# Mutating an antibody Fv against a DnaB-like N-terminal domain

The target was the DNA helicase DnaB-like N-terminal domain-containing protein from an Acidobacteriota bacterium.

Target sequence: MDEAERHLSTAEMERSLLAALCASALDPQTHAEILERLAVHTYANPDHKVIFGALLKMPRASAQHIRETLSARLTLLGFPDIDVEPIFELAPPSPERIRTLLHQLSR

Starting Fv, with heavy (HC) and light (LC) chains each numbered sequentially: VH: EVQLVESGGGLVQPGGSLRLSCAASGFTFDKAATSWVRQAPGKGLEWVATIFIKGDKIYYLDSVKGRFTISRDSSKNTLYLQMNSLRAEDTAVYYCAPRTRGRGWYWGQGTLVTVSS VL: DIQMTQSPSSLSASVGDRVTITCKASQNIHLSLAWYQQKPGKAPKTLIYLIDTLHTGVPSRFSGSGSGTDFTLTISSLQPEDFATYFCLQHYSGLWTFGQGTKVEIK

The two are predicted to dock like this:
Amino acid sequence: MDEAERHLSTAEMERSLLAALCASALDPQTHAEILERLAVHTYANPDHKVIFGALLKMPRASAQHIRETLSARLTLLGFPDIDVEPIFELAPPSPERIRTLLHQLSR
Amino acid sequence: EVQLVESGGGLVQPGGSLRLSCAASGFTFDKAATSWVRQAPGKGLEWVATIFIKGDKIYYLDSVKGRFTISRDSSKNTLYLQMNSLRAEDTAVYYCAPRTRGRGWYWGQGTLVTVSS
Amino acid sequence: DIQMTQSPSSLSASVGDRVTITCKASQNIHLSLAWYQQKPGKAPKTLIYLIDTLHTGVPSRFSGSGSGTDFTLTISSLQPEDFATYFCLQHYSGLWTFGQGTKVEIK
Repeated sequence: MDEAERHLSTAEMERSLLAALCASALDPQTHAEILERLAVHTYANPDHKVIFGALLKMPRASAQHIRETLSARLTLLGFPDIDVEPIFELAPPSPERIRTLLHQLSR
Repeated sequence: EVQLVESGGGLVQPGGSLRLSCAASGFTFDKAATSWVRQAPGKGLEWVATIFIKGDKIYYLDSVKGRFTISRDSSKNTLYLQMNSLRAEDTAVYYCAPRTRGRGWYWGQGTLVTVSS
Repeated sequence: DIQMTQSPSSLSASVGDRVTITCKASQNIHLSLAWYQQKPGKAPKTLIYLIDTLHTGVPSRFSGSGSGTDFTLTISSLQPEDFATYFCLQHYSGLWTFGQGTKVEIK
């Protein structure tokens, strides 16, 4: 077992779920579950809260469209200094891992 | 730690000019969107201008458009407000307010501009 | 331009009171709302940004809430150092608008 699987911080779990939202492979039910959890979540990383807010304005945008436009939308929100590359560098989690992350964040 | 020092205020007659400076340490202006905000004596806060990270988007309060110019000098890590054609209504304490490490906005101590005959 | 209507313009309260201050935006400002505290002769201090995120060093008795156009700052148990003027700020689309301010005075 690697350290990332066993010792994710709250901010790392946030980053993983945001990466899942930025990928286009999610079924609609899983996508909705991520949105619902992250909408009520108390963020450890405030930049992740802003990124989530921007993604809510891009429902079902393709991964390519999100990659091309997210920084511009963050600038529109008044946060032009947020670095989105950590979200795009991360491989999106599997559906099984998403379920685990959602459960861990609910506790 | 973020430190901000505004300077360049003073007494000036209507129609005159002043250049305000805001020197920063603890962050760099070309990595932060930064605003000038003013407060007339006994009044509330009024936004004056914003410059974005790339310097390619600049916004002004309507009443100062054409008279004030926001700029920065990356080599000196300093933000400027060039104020021309000053009017009595421009009398205020002027603050610079960058978005900083706490993801909120820090404020300097301000510099007083008095426009009076 | 986006207008911010802040209420009340002043209030009197005692140490230990719960204080609520509201701001209403003329249009949806998304997450782009902050709260400031200012004492006489002093520069403003950031209290809250992103609607409900406390700035570094702000006591937990301060909280923010709201969404879209309607926002609230709450002080759960007023302390002597909290007698000040409070401002909301919207910063959506790079144009800033402050509320008119709320002066919190000792009863």

All structures and binding changes here were computational predictions, and none was confirmed by measurement.

## 1. HC A33V

HC A33 lay in CDR-H1. Its contacts were unknown, because the starting Fv could not be placed reliably on the target.

Relative to the start, predicted binding improved, and this mutant became the running best. HC V33 rested against target P80. Valine's extra methyl groups probably gave the proline ring a useful nonpolar partner.

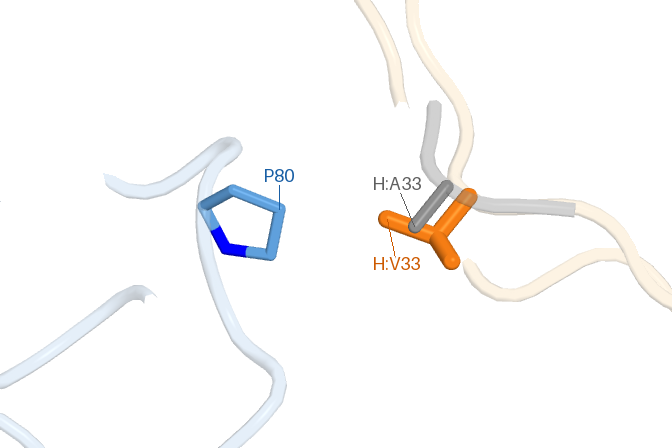
HC A33V beside target P80, with the old side chain gray, the new one orange and target residues blue. Only one of the repeated predictions is pictured each time, with dashes for its possible hydrogen bonds; the text goes by what most predictions agree on, which may be fewer bonds.

## 2. HC G102A

HC G102, in CDR-H3, only grazed target P46, D47 and F79.

The computed verdict was a much improved binder, and the mutation was kept. HC A102 packed against all three residues and hydrogen-bonded to D47 through its backbone, while neighboring HC R101 gained contact with D47. The methyl group may have filled a small gap and steadied a loop that glycine had left flexible.

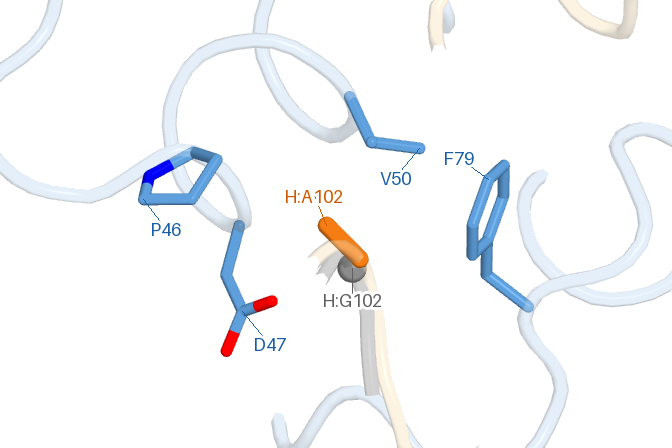
HC G102A with target P46, D47, V50 and F79.

## 3. LC Y92L

LC Y92, in CDR-L3, lay against target L76 and L77.

With leucine there, the complex was expected to be less stable, so tyrosine stayed. LC L92 reached only L77. The hydrogen bonds from LC H91 and LC S93 to the target backbone disappeared, as did the contact of HC W105 with target F79, although LC L31 gained contact with target V50. The broad tyrosine ring may have helped seat the whole loop.

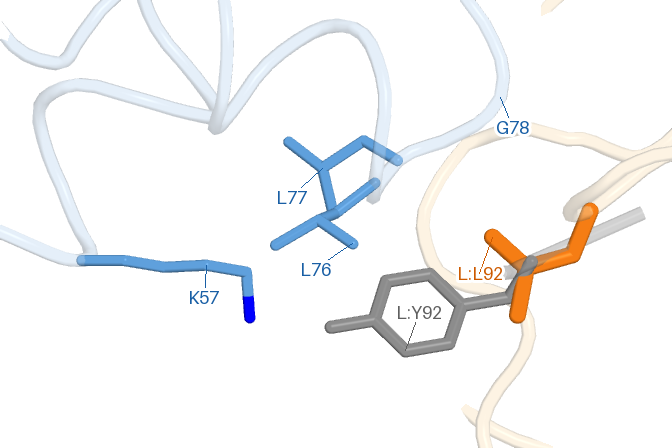
LC Y92L with target K57, L76, L77 and G78.

## 4. LC D52P

LC D52, in CDR-L2, formed a salt bridge with target K49.

Against the running best, predicted binding deteriorated sharply, and the mutation was dropped. No reliable docking arrangement emerged. Proline removed the negative charge and restricted the backbone, either of which could have upset the loop's hold on K49.

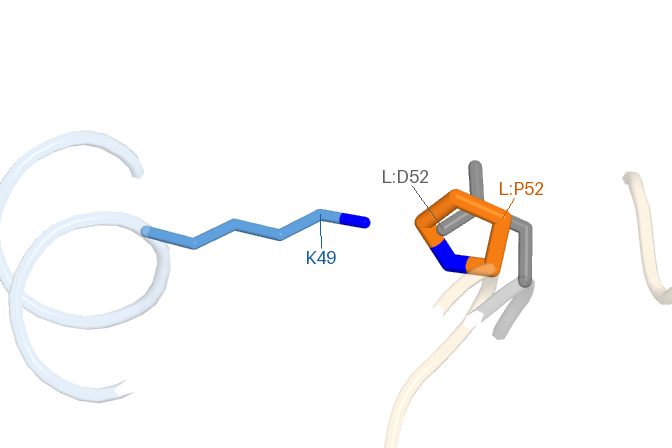
LC D52P near target K49, with the mutant superimposed on the earlier design's pose.

## 5. LC Y49E

LC Y49, a framework residue just before CDR-L2, packed against target P46.

The modelled verdict was a severely impaired binder, so tyrosine was retained. The mutant had no dependable placement on the target. Aromatic rings stack well on proline, and a charged glutamate was probably a poor substitute for that flat surface.

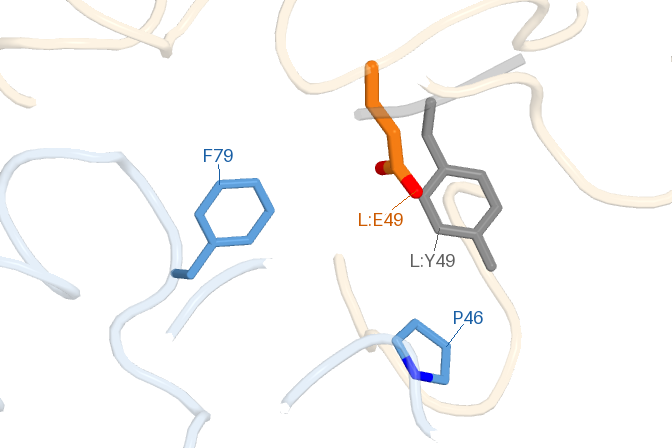
LC Y49E with target P46 and F79.

## 6. LC T53N

LC T53, in CDR-L2, made a hydrogen bond to target K49.

Once the binder acquired asparagine, the complex was predicted to be far more stable, and this became the running best. LC N53 also hydrogen-bonded to K49, while HC W105 lost contact with target F79. The amide may have met the lysine at a better angle, but the contacts did not explain so large a gain.

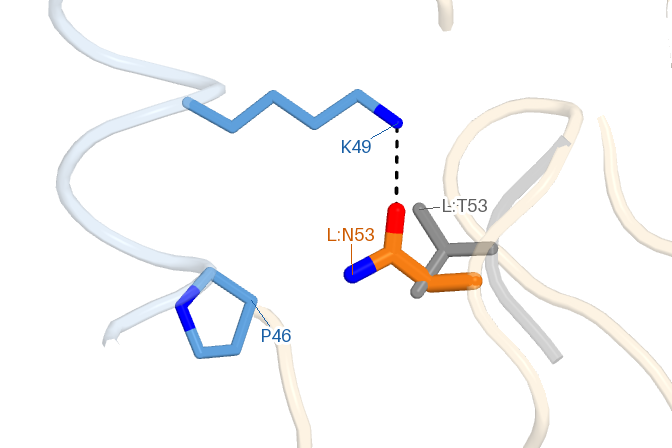
LC T53N with target P46 and K49.

## 7. HC R101K + LC H30E + LC S93N

HC R101, in CDR-H3, packed against target D47, D81 and I82, with a salt bridge to D47 and a backbone hydrogen bond to D81. LC H30, in CDR-L1, touched target K57 and L77 and hydrogen-bonded to K57. LC S93, in CDR-L3, shared a backbone-to-backbone hydrogen bond with target L76.

Computed binding improved on the running best, and all three mutations were carried forward. HC K101 lost the salt bridge but preserved the other interactions. LC E30 stayed on L77 and exchanged K57 for a salt bridge with target R73. LC N93 kept the backbone bond and added packing on L76. The new charge pair and extra packing were plausible contributors, but no single mutation could be credited.

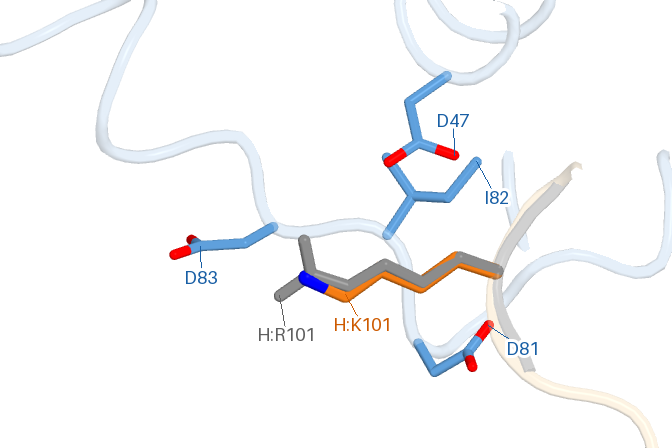
HC R101K with target D47, D81, I82 and D83.

## 8. HC K101Q + LC N53V + LC H91K

HC K101 lay against target D47, D81 and I82, bonding to D81 through its backbone. LC N53 hydrogen-bonded to target K49. LC H91, in CDR-L3, touched target F79 and hydrogen-bonded to the backbone of target L77.

The predicted verdict was a much weaker binder, and the set was discarded. The mutant could not be positioned with confidence. It had lost a positive charge near the target's aspartates, a polar partner for K49 and a ring against F79, and any of these losses might have mattered.

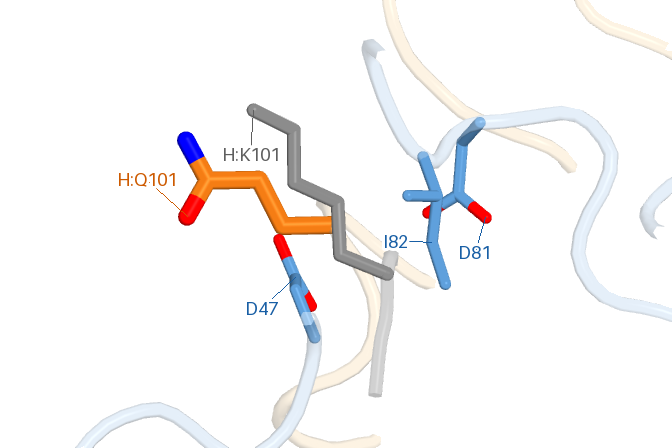
HC K101Q with target D47, D81 and I82.

## 9. LC L31Y + LC N53P + LC Y92W

LC L31, in CDR-L1, packed against target K49, to which LC N53 hydrogen-bonded. LC Y92 covered target L76 and L77.

With these mutations, the complex was expected to be far less stable, and none was kept. LC Y31 touched target K49 and G53, and LC W92 still covered both leucines. However, LC P53 hardly reached K49, and HC F52 lost contact with target T75. The missing hydrogen bond was a reasonable suspect, though the bulkier rings could also have shifted the fit.

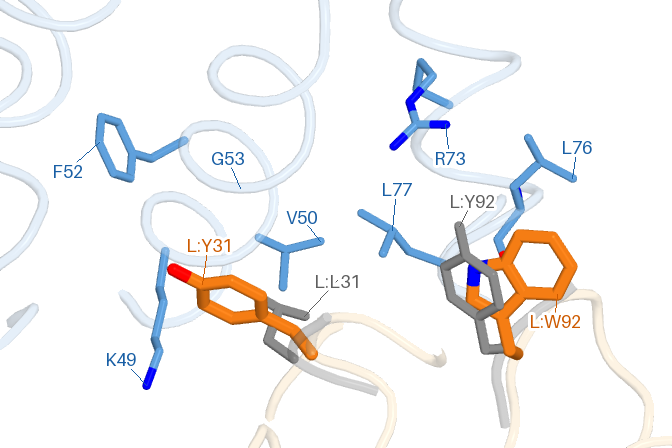
LC L31Y + LC Y92W with target K49, V50, F52, G53, R73, L76 and L77.

## 10. LC L31T

LC L31 rested on target K49 in the running best.

Modelled binding deteriorated greatly, so leucine remained. LC T31 made no persistent contact with the target. Lysine has a long hydrocarbon stem beneath its charged tip, and threonine was probably too short and polar to pack against it.

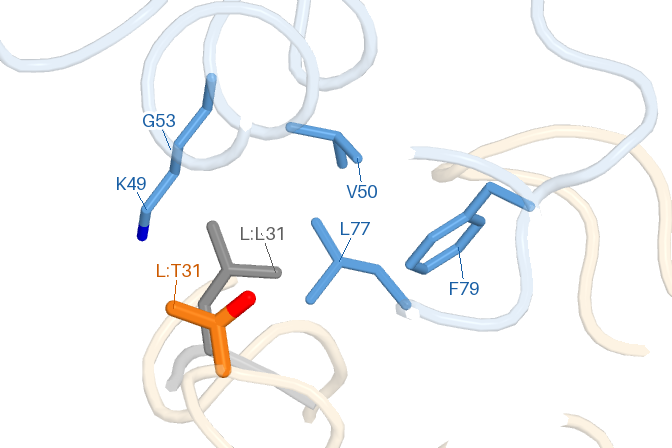
LC L31T with target K49, V50, G53, L77 and F79.

## 11. LC L50F + LC D52T + LC Y92V

LC L50, in CDR-L2, nestled among target P46, K49, V50 and F79, with a backbone hydrogen bond to K49. LC D52 paired with the charge of K49, and LC Y92 lay on target L76 and L77.

The computed verdict was a badly impaired binder, and the running best stood. No trustworthy pose was found. Crowding at LC 50, loss of the salt bridge and reduced coverage of the leucines were all possible causes that this mutant could not separate.

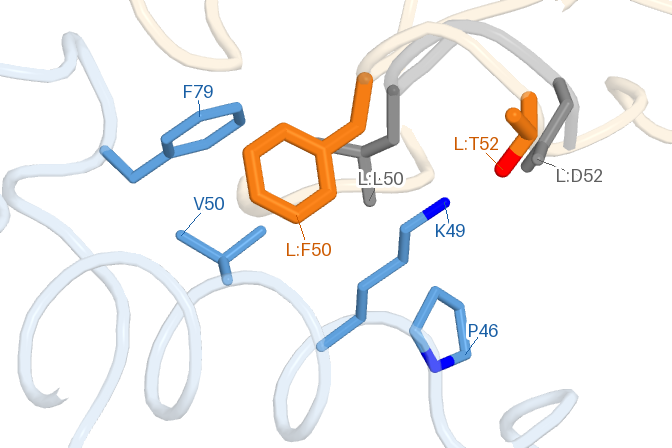
LC L50F + LC D52T with target P46, K49, V50 and F79.

## 12. HC I53V + LC E30R + LC Y92H

HC I53, in CDR-H2, touched target D81. LC E30 formed a salt bridge with target R73 and touched target L77, while LC Y92 packed on target L76 and L77.

Given these mutations, the complex was predicted to be much less stable, so they were set aside. HC V53 still touched D81. LC R30 kept contact with L77 but lost the salt bridge and brought its positive charge close to target K57. LC H92 traded packing on the leucines for a hydrogen bond to the L76 backbone. Charge repulsion and lost nonpolar contact may both have contributed.

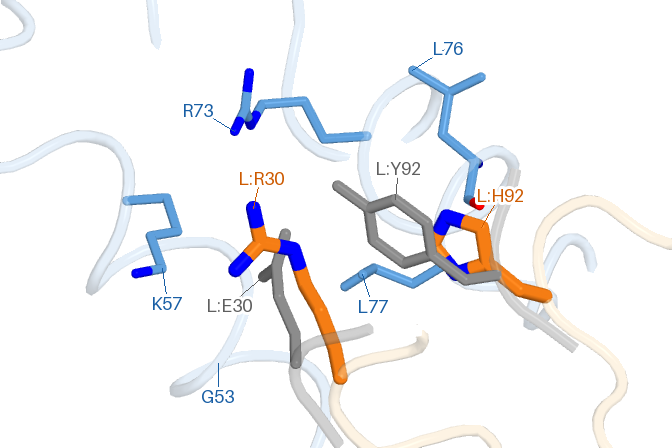
LC E30R + LC Y92H with target G53, K57, R73, L76 and L77.

## 13. LC N93D

LC N93 packed against target L76, and their backbones were hydrogen-bonded.

Predicted binding was essentially unchanged, and the running best kept asparagine. LC D93 preserved both interactions. Aspartate has nearly the same shape as asparagine, and a bond between backbones needs no particular side chain, which probably explained the tolerance.

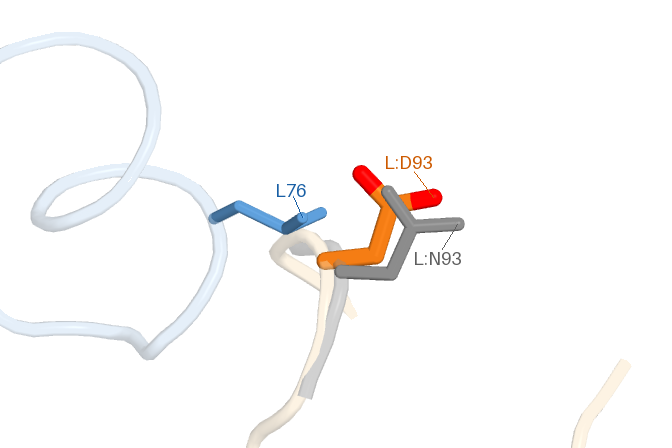
LC N93D with target L76.

## 14. HC A102L

HC A102 sat against target P46 and D47, with a backbone hydrogen bond to D47.

The modelled verdict was a far poorer binder, so alanine stayed. HC L102 merely brushed D47, losing both the hydrogen bond and the P46 contact, and HC K101 also came away from D47. Together with the glycine comparison, this suggested a space that fitted a methyl group but little more.

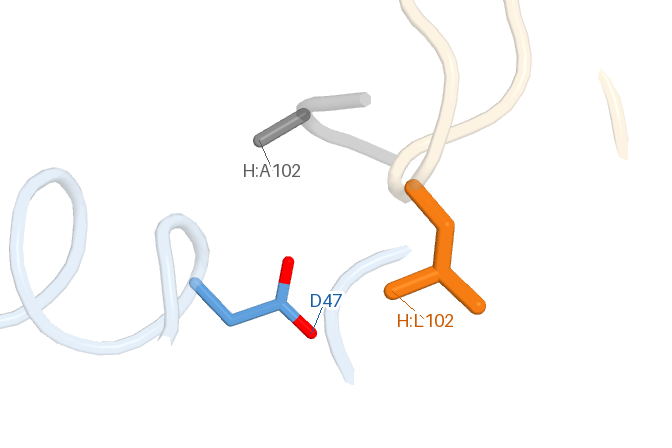
HC A102L near target D47, with the old binder superimposed on the new pose.

## 15. LC L50Y

LC L50 contacted target P46, K49, V50 and F79, and its backbone hydrogen-bonded to K49.

With tyrosine in its place, the complex was expected to be far less stable, and the mutation was rejected. No convincing bound arrangement remained. The large, rigid ring probably could not fit where leucine had, a reading consistent with the phenylalanine in mutant 11.

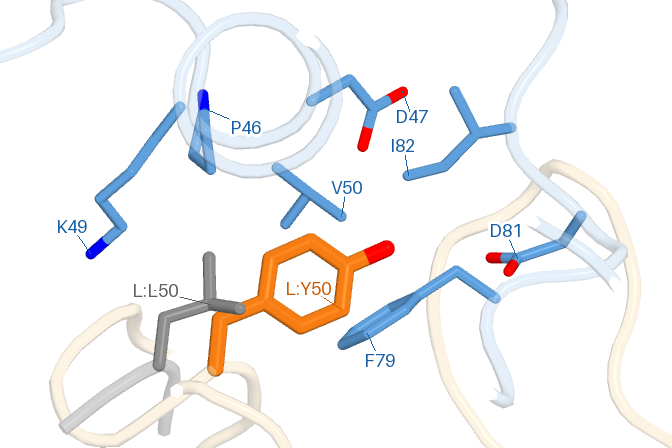
LC L50Y with target P46, D47, K49, V50, F79, D81 and I82.

## The final design and what the target favored

The overall best was mutant 7, carrying HC A33V + HC R101K + HC G102A + LC H30E + LC T53N + LC S93N. It had a confidently modelled interface and was predicted to bind far better than the start.

Final sequences: VH: EVQLVESGGGLVQPGGSLRLSCAASGFTFDKAVTSWVRQAPGKGLEWVATIFIKGDKIYYLDSVKGRFTISRDSSKNTLYLQMNSLRAEDTAVYYCAPRTKARGWYWGQGTLVTVSS VL: DIQMTQSPSSLSASVGDRVTITCKASQNIELSLAWYQQKPGKAPKTLIYLIDNLHTGVPSRFSGSGSGTDFTLTISSLQPEDFATYFCLQHYNGLWTFGQGTKVEIK

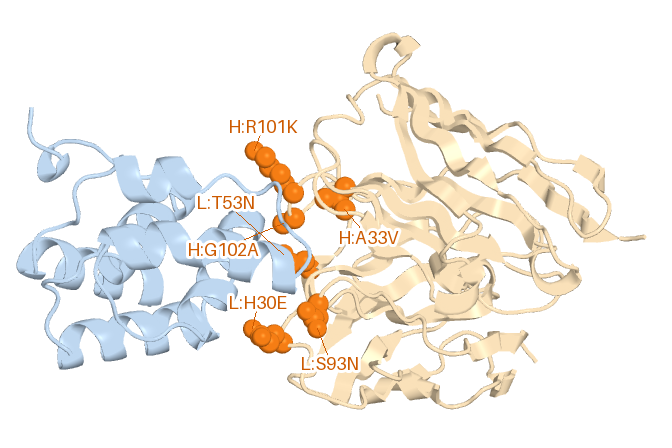
The final complex, with the target pale blue, the binder pale orange and side chains that differ from the start as orange spheres.

Around target P46, D47, K49 and V50, the predictions favored a closely fitted surface. That meant alanine at HC 102, an aromatic ring at LC 49 and leucine at LC 50, which also reached target F79. Target K49 was best served by a combination of nonpolar packing from LC L31, a negative charge from LC D52 and a hydrogen bond from LC N53.

Along target L76 to I82, the predictions favored tyrosine at LC 92 over the leucines and valine at HC 33 against P80. LC S32, LC H91, LC N93 and HC R99 hydrogen-bonded to the target backbone here, and LC 93 accepted aspartate as well as asparagine. Glutamate at LC 30, near target R73 and K57, and lysine at HC 101, near target D47 and D81, suited the local charges, though neither was tested alone.

The predictions argued against bulky residues at HC 102 and LC 50, glutamate at LC 49, a short polar residue at LC 31, leucine at LC 92 and proline at LC 52. On the weaker evidence of combined mutations, they also disfavored a positive charge at LC 30 and any residue at LC 53 unable to hydrogen-bond to target K49.